# Antibody substitutions at the surface of a colicin immunity domain

Target, a colicin immunity domain-containing protein from an unclassified Mesorhizobium: EAQSQAVRICLDDRKTGRRTMSSVSGEYRALVETFLAREIDAPKLVEIYLKKFKDETRAIPEQEFKVIDEIFADIDSYTSDISLIRENPRFYVDEAQLRVKVAEALDRLP

Starting antibody Fv: VH: QVQLQESGPGLVKPSQTLSLTCSFSGFSRSTSDVTIGWIRQPSGKGLEWLAHIIDPERKNYNPSLKSRLTISKDTSKNQVSLKITSVTAADTAVYFCARLNFDQLSFDSWGQGTLVTVSS VL: DIQMTQSTSSLSASVGDRVTITCRASQSIYSTLNWYQQKPGKAVKLLIYWASNLQSGVPSRFSGSGSGTDYTLTISSLQQEDFATYFCQQYRGLTRTFGQGTKLEIK

The site combines helical target residues, including E27, A30, L31, T34 and I48, with loop residues such as M21, E39, I40 and D41. Antibody residues are marked HC (heavy chain) or LC (light chain), and unmarked residues belong to the target. Numbering is sequential along each chain. All structures and binding effects are predictions from computer models, not measurements.

Each candidate is made from the baseline, the best design so far, and compared with it.

## 1. HC 103 and LC 92

HC D103 rests against I48, and LC R92 sits near the like-charged R29. What is the likely effect of D to Y at HC position 103 with R to Y at LC position 92?

Likely a loss in binding. The candidate has no reliable modelled pose, and neither substitution can be blamed alone.

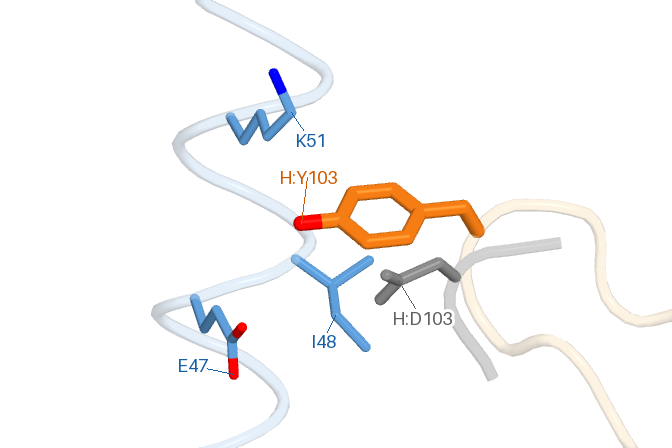
D (gray) to Y (orange) at HC position 103, with target E47, I48 and K51 in blue. Here and below, any dashes link polar atoms that lie close in one sampled model; the text counts only contacts that most of the models share.

## 2. HC 52

HC H52 just grazes E39. Should H to R at this position make binding worse?

Yes, far worse in the prediction, with no dependable placement on the target. Arginine complements glutamate in charge, but may be too long for this spot.

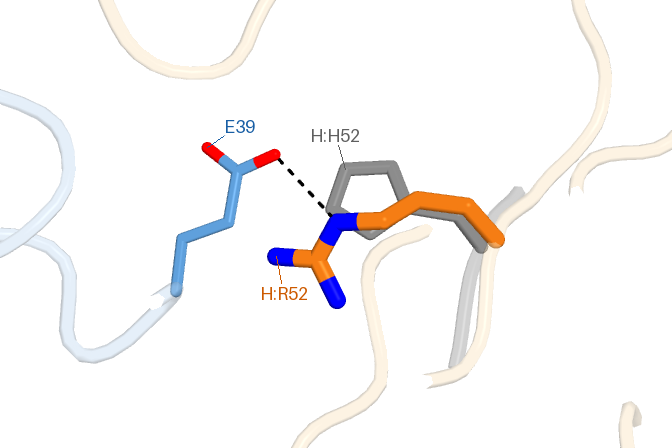
H to R at HC position 52, beside target E39.

## 3. HC 103

HC D103 lies against I48. Does D to E at this position improve binding?

Yes, predicted binding improves, and this becomes the baseline. HC E103 keeps the I48 contact, although it nears the like-charged E47. Its extra methylene may let it settle more comfortably against the isoleucine.

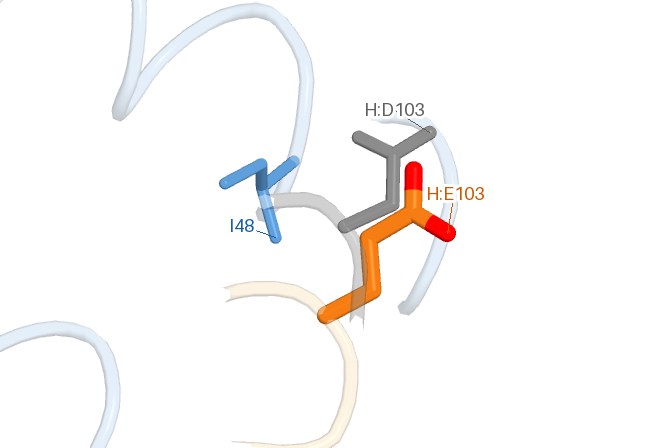
D to E at HC position 103, beside target I48.

## 4. HC 105

HC L105 nestles against A30, L31 and T34. Does L to F here favour binding or disfavour it?

It strongly disfavours predicted binding, and no convincing pose emerges. This helical patch probably fits a branched aliphatic side chain more readily than a broad, rigid ring.

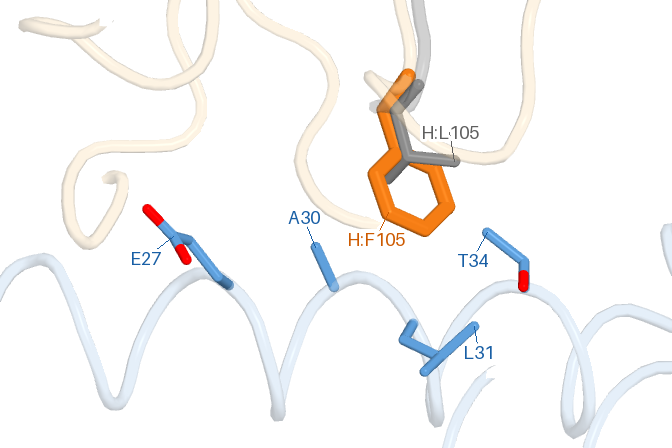
L to F at HC position 105, with target E27, A30, L31 and T34.

## 5. LC 96

LC R96 forms a salt bridge with E39. Would R to S here tighten or loosen the grip?

It is expected to loosen it greatly, and the antibody's placement becomes uncertain. Serine has neither the charge nor the reach of arginine, so losing the bridge is the likely cause.

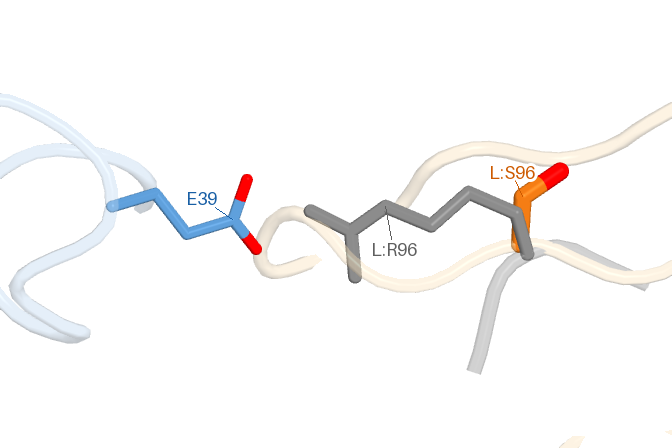
R to S at LC position 96, overlaid on the baseline pose beside target E39.

## 6. LC 28 and 50

LC S28 makes no lasting target contact, while LC W50 covers E27, A30 and L31. How would S to N at position 28 with W to R at position 50 affect complex formation?

It is predicted to be strongly disfavoured, with no trustworthy pose. Losing the ring that covers the helix seems the likelier cause, though the substitutions are not separated.

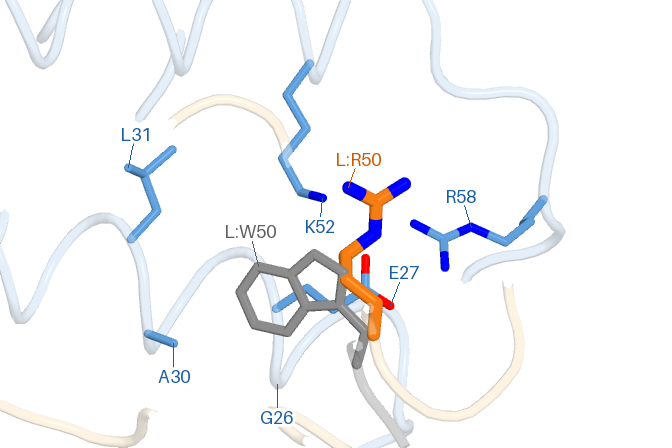
W to R at LC position 50, with target E27, A30, L31 and K52.

## 7. LC 28

LC S28, in CDR-L1, has no regular partner on the target. What is the likely effect of S to A here?

Likely no real change, so the baseline keeps serine. Alanine makes no stable contact either, suggesting that this position contributes little.

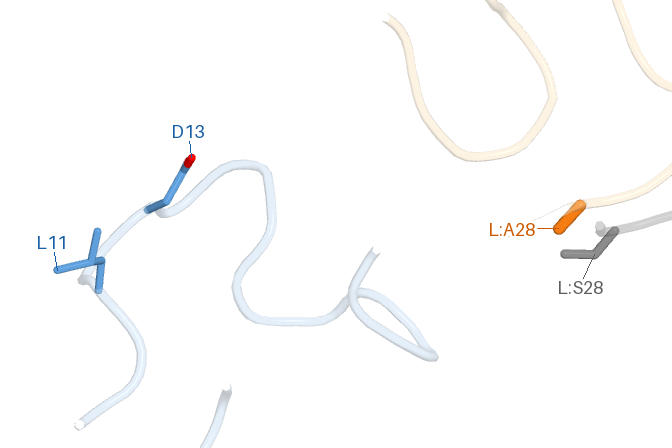
S to A at LC position 28, with target L11 and D13.

## 8. LC 30 and 91

LC Y30 touches M21 and R29, and LC Y91 hydrogen-bonds to E39. Should Y to A at position 30 with Y to S at position 91 weaken binding?

Yes, predicted binding falls below the baseline. LC A30 touches G26 instead, and LC S91 has no steady partner. HC N60 gains a hydrogen bond to E39 and LC L94 meets A37 and E39, but HC L105 and LC W50 lose L31. The small replacements probably leave gaps, though their shares of the loss are unknown.

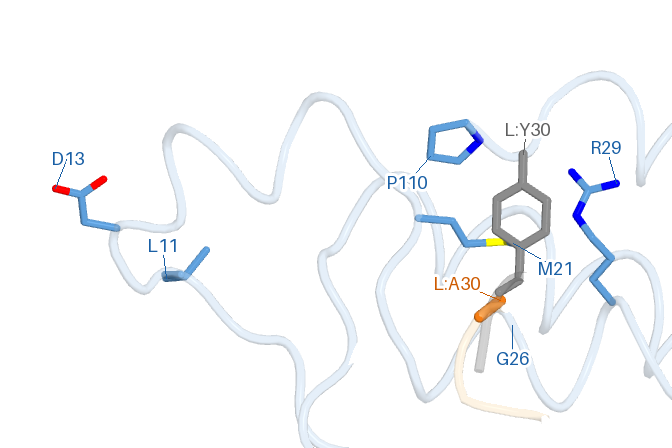
Y to A at LC position 30, with target M21, G26 and R29.

## 9. LC 30 and 50

LC Y30 meets M21 and R29, while LC W50 spans E27, A30 and L31. Does Y to W at position 30 with W to M at position 50 improve binding?

Yes, modelled binding improves, and both enter the baseline. LC W30 keeps the tyrosine's partners and adds E33. LC M50 retains only E27, to which LC N53 now hydrogen-bonds, and HC L105 loses L31 and T34. The larger ring may outweigh these losses, perhaps helped by LC R92 no longer lying near the positive R29.

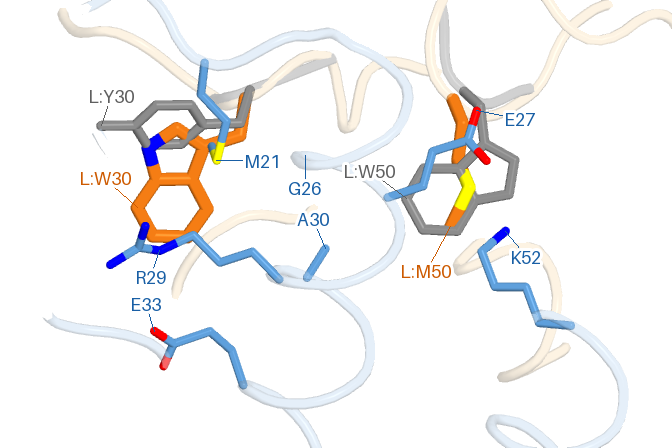
Y to W at LC position 30 and W to M at LC position 50, with target M21, E27, R29 and E33.

## 10. HC 58

HC R58 forms a salt bridge with D41. Does R to K here favour binding or disfavour it?

It disfavours binding in the prediction. Lysine still bridges to D41, so the contacts do not explain the drop. Arginine's flat guanidinium group may offer hydrogen-bonding geometry that lysine cannot match.

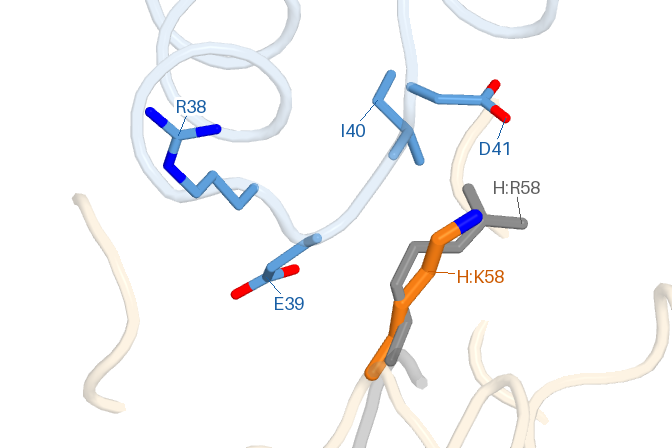
R to K at HC position 58, with target R38, E39, I40 and D41.

## 11. LC 32 and 50

LC T32 sits against A30, and LC M50 against E27. Would T to W at position 32 with M to K at position 50 tighten or loosen the grip?

The predicted grip loosens sharply, with no clear pose. Tryptophan may crowd the helix, or lysine may suit its partly nonpolar face poorly.

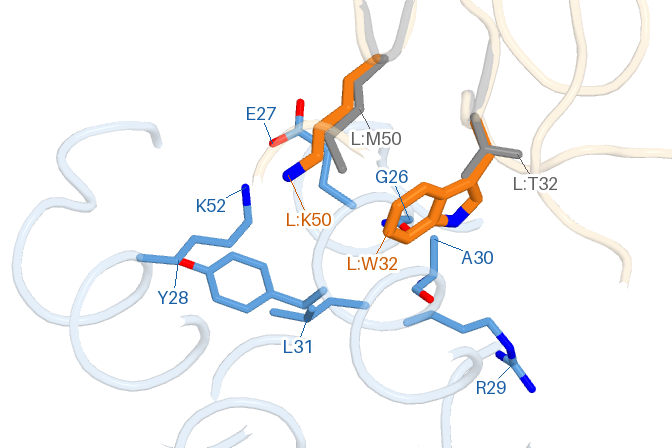
T to W at LC position 32 and M to K at LC position 50, overlaid on the baseline pose with target E27, A30 and L31.

## 12. HC 58

HC R58 pairs with the negative D41. How would R to W here affect complex formation?

It is predicted to be heavily disfavoured, and the antibody cannot be placed reliably. Tryptophan removes the charge and adds bulk, which may be why it fares worse than lysine.

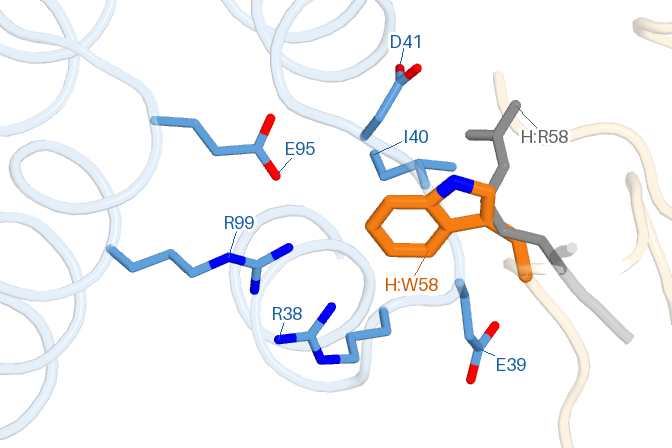
R to W at HC position 58, with target R38, E39, I40 and D41.

## 13. HC 60

HC N60, in CDR-H2, lies against E39. What is the likely effect of N to F here?

Likely a gain in binding, and the substitution is carried forward. HC F60 still touches E39, while HC H52 gains a hydrogen bond to that residue and HC R58 gains one to its backbone. The ring may hold the glutamate where these neighbours can engage it.

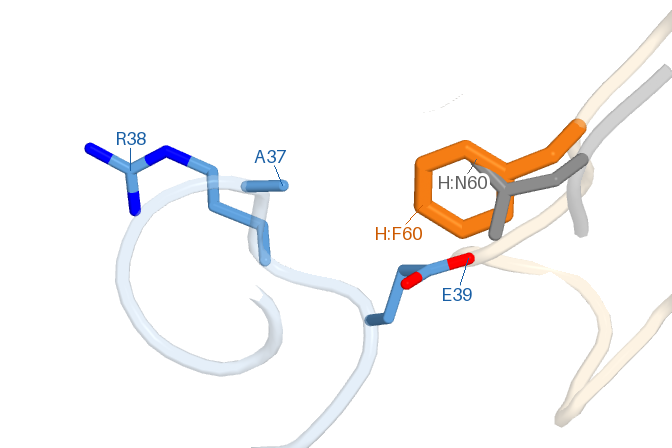
N to F at HC position 60, with target A37, R38 and E39.

## 14. LC 30 and 50

Here LC W30 contacts M21 and R29, and LC M50 contacts E27. Should W to Y at position 30 with M to W at position 50 weaken binding?

Yes, it is expected to. LC Y30 keeps only M21, although LC W50 adds A30 and LC R92 bridges to E33. LC S31 also loses S23. The result mirrors candidate 9 and is consistent with a preference for the larger ring at LC position 30.

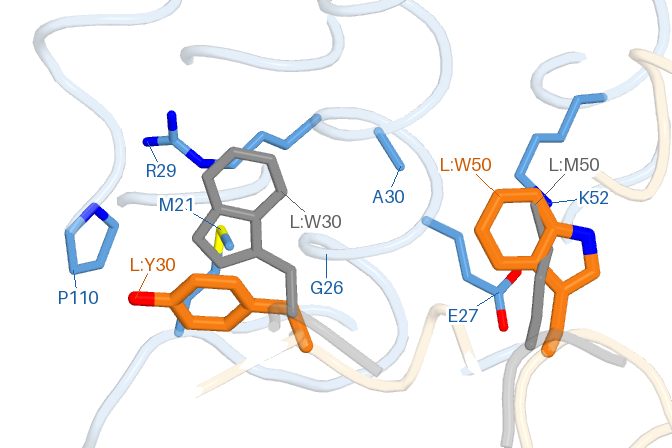
W to Y at LC position 30 and M to W at LC position 50, with target M21, E27, R29 and A30.

## 15. LC 31 and 50

LC S31 touches S23, and LC M50 touches E27. Does S to N at position 31 with M to W at position 50 improve binding?

Yes, computed binding improves, making this the baseline. LC N31 hydrogen-bonds to E27, and LC W50 covers E27, A30 and L31. HC L105 regains L31 and T34, and HC E103 forms a salt bridge with K51. Fuller coverage of the helices plausibly outweighs HC F102 losing T34 and LC L94 losing A37, but neither substitution earns sole credit.

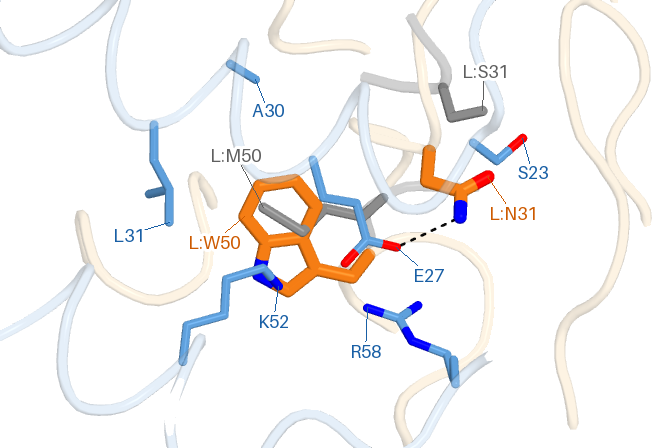
S to N at LC position 31 and M to W at LC position 50, with target S23, E27, A30 and L31.

## 16. HC 60 and 102

HC F60 and HC F102 both press against E39, and the latter also meets I40. Does F to N at position 60 with F to L at position 102 favour binding or disfavour it?

It greatly disfavours modelled binding. HC N60 still touches E39, but HC L102 keeps only I40. HC R58 trades its bond to the E39 backbone for a D41 salt bridge, and HC L105 loses A30 and L31. Removing both rings probably leaves E39 poorly enclosed.

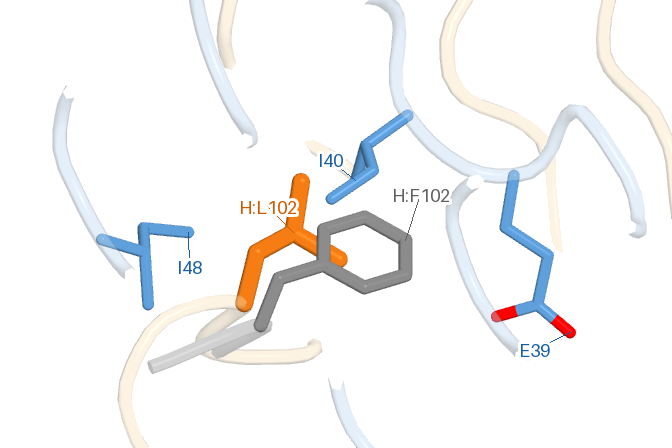
F to L at HC position 102, with target E39, I40 and I48.

## 17. LC 32

LC T32 now only brushes A30. Would T to F here tighten or loosen the grip?

It is predicted to loosen it severely, and no credible pose results. Together with candidate 11, this suggests there is no room for a ring. A light contact need not mean empty space.

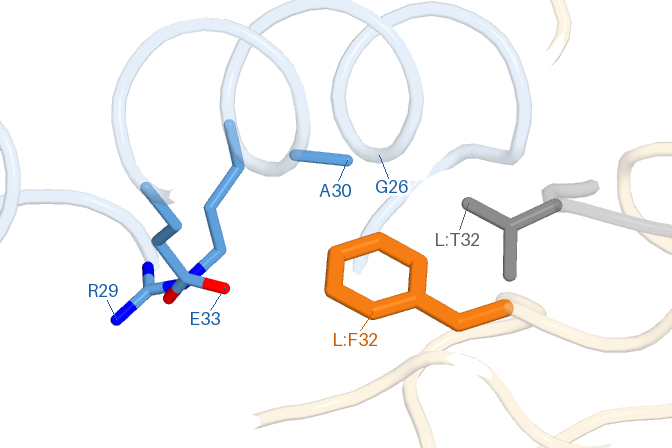
T to F at LC position 32, with target G26, R29, A30 and E33.

## 18. HC 60 and LC 30

HC F60 rests on E39, and LC W30 spreads over M21, G26, R29 and E33. How would F to L at HC position 60 with W to N at LC position 30 affect complex formation?

It is predicted to be disfavoured. HC L60 still meets E39, but LC N30 reaches only G26. HC R58 loses its bond to the E39 backbone and HC E103 its bridge to K51, while a new bridge from HC D33 to K44 comes with nearby like-charge pairings. Reduced aromatic surface at either position could explain the decline.

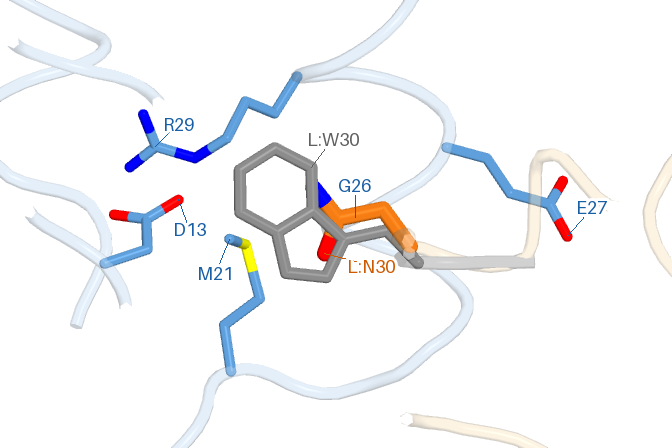
W to N at LC position 30, with the baseline antibody overlaid on the candidate's pose near target M21, G26 and R29.

## What does this target want from a binder?

Candidate 15 ranks highest and is predicted to bind far better than the start. It carries N to F at HC position 60, D to E at HC position 103, Y to W at LC position 30 and S to N at LC position 31.

Its sequence: VH: QVQLQESGPGLVKPSQTLSLTCSFSGFSRSTSDVTIGWIRQPSGKGLEWLAHIIDPERKFYNPSLKSRLTISKDTSKNQVSLKITSVTAADTAVYFCARLNFEQLSFDSWGQGTLVTVSS VL: DIQMTQSTSSLSASVGDRVTITCRASQSIWNTLNWYQQKPGKAVKLLIYWASNLQSGVPSRFSGSGSGTDYTLTISSLQQEDFATYFCQQYRGLTRTFGQGTKLEIK

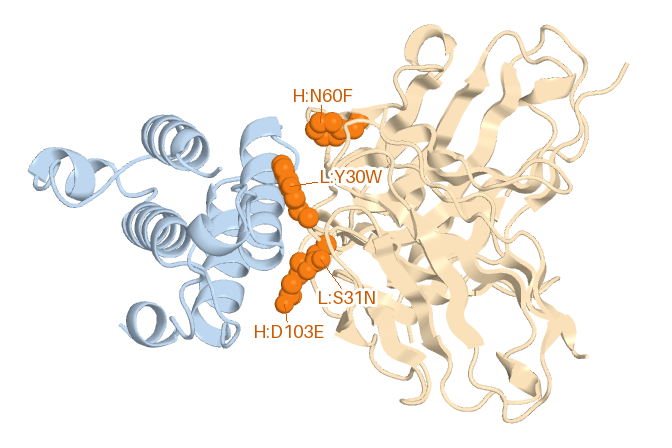
The final complex, with the target pale blue, the antibody pale orange and side chains differing from the start as orange spheres.

In this confidently modelled interface, target E39 is the focus. The predictions favour surrounding it with a positive charge at LC R96, hydrogen bonds from HC H52 and LC Y91, and rings at HC F60 and HC F102. Arginine is preferred at HC position 58, where it reaches the loop's backbone.

Along the helices, they favour aliphatic HC L105 against A30, L31 and T34, and the longer acid HC E103 beside I48 and K51. Broad rings at LC W30 and LC W50 and a hydrogen bond from LC N31 to E27 complete the surface. Support for these last three, as for LC Y91 and HC F102, comes only from paired substitutions.

The predictions argue against bulky rings at LC position 32 and HC positions 58 and 105, and against giving up the LC R96 salt bridge. Positive charge near a target acid is not enough by itself: arginine at HC position 52 fares badly, as do both candidates with a basic residue at LC position 50.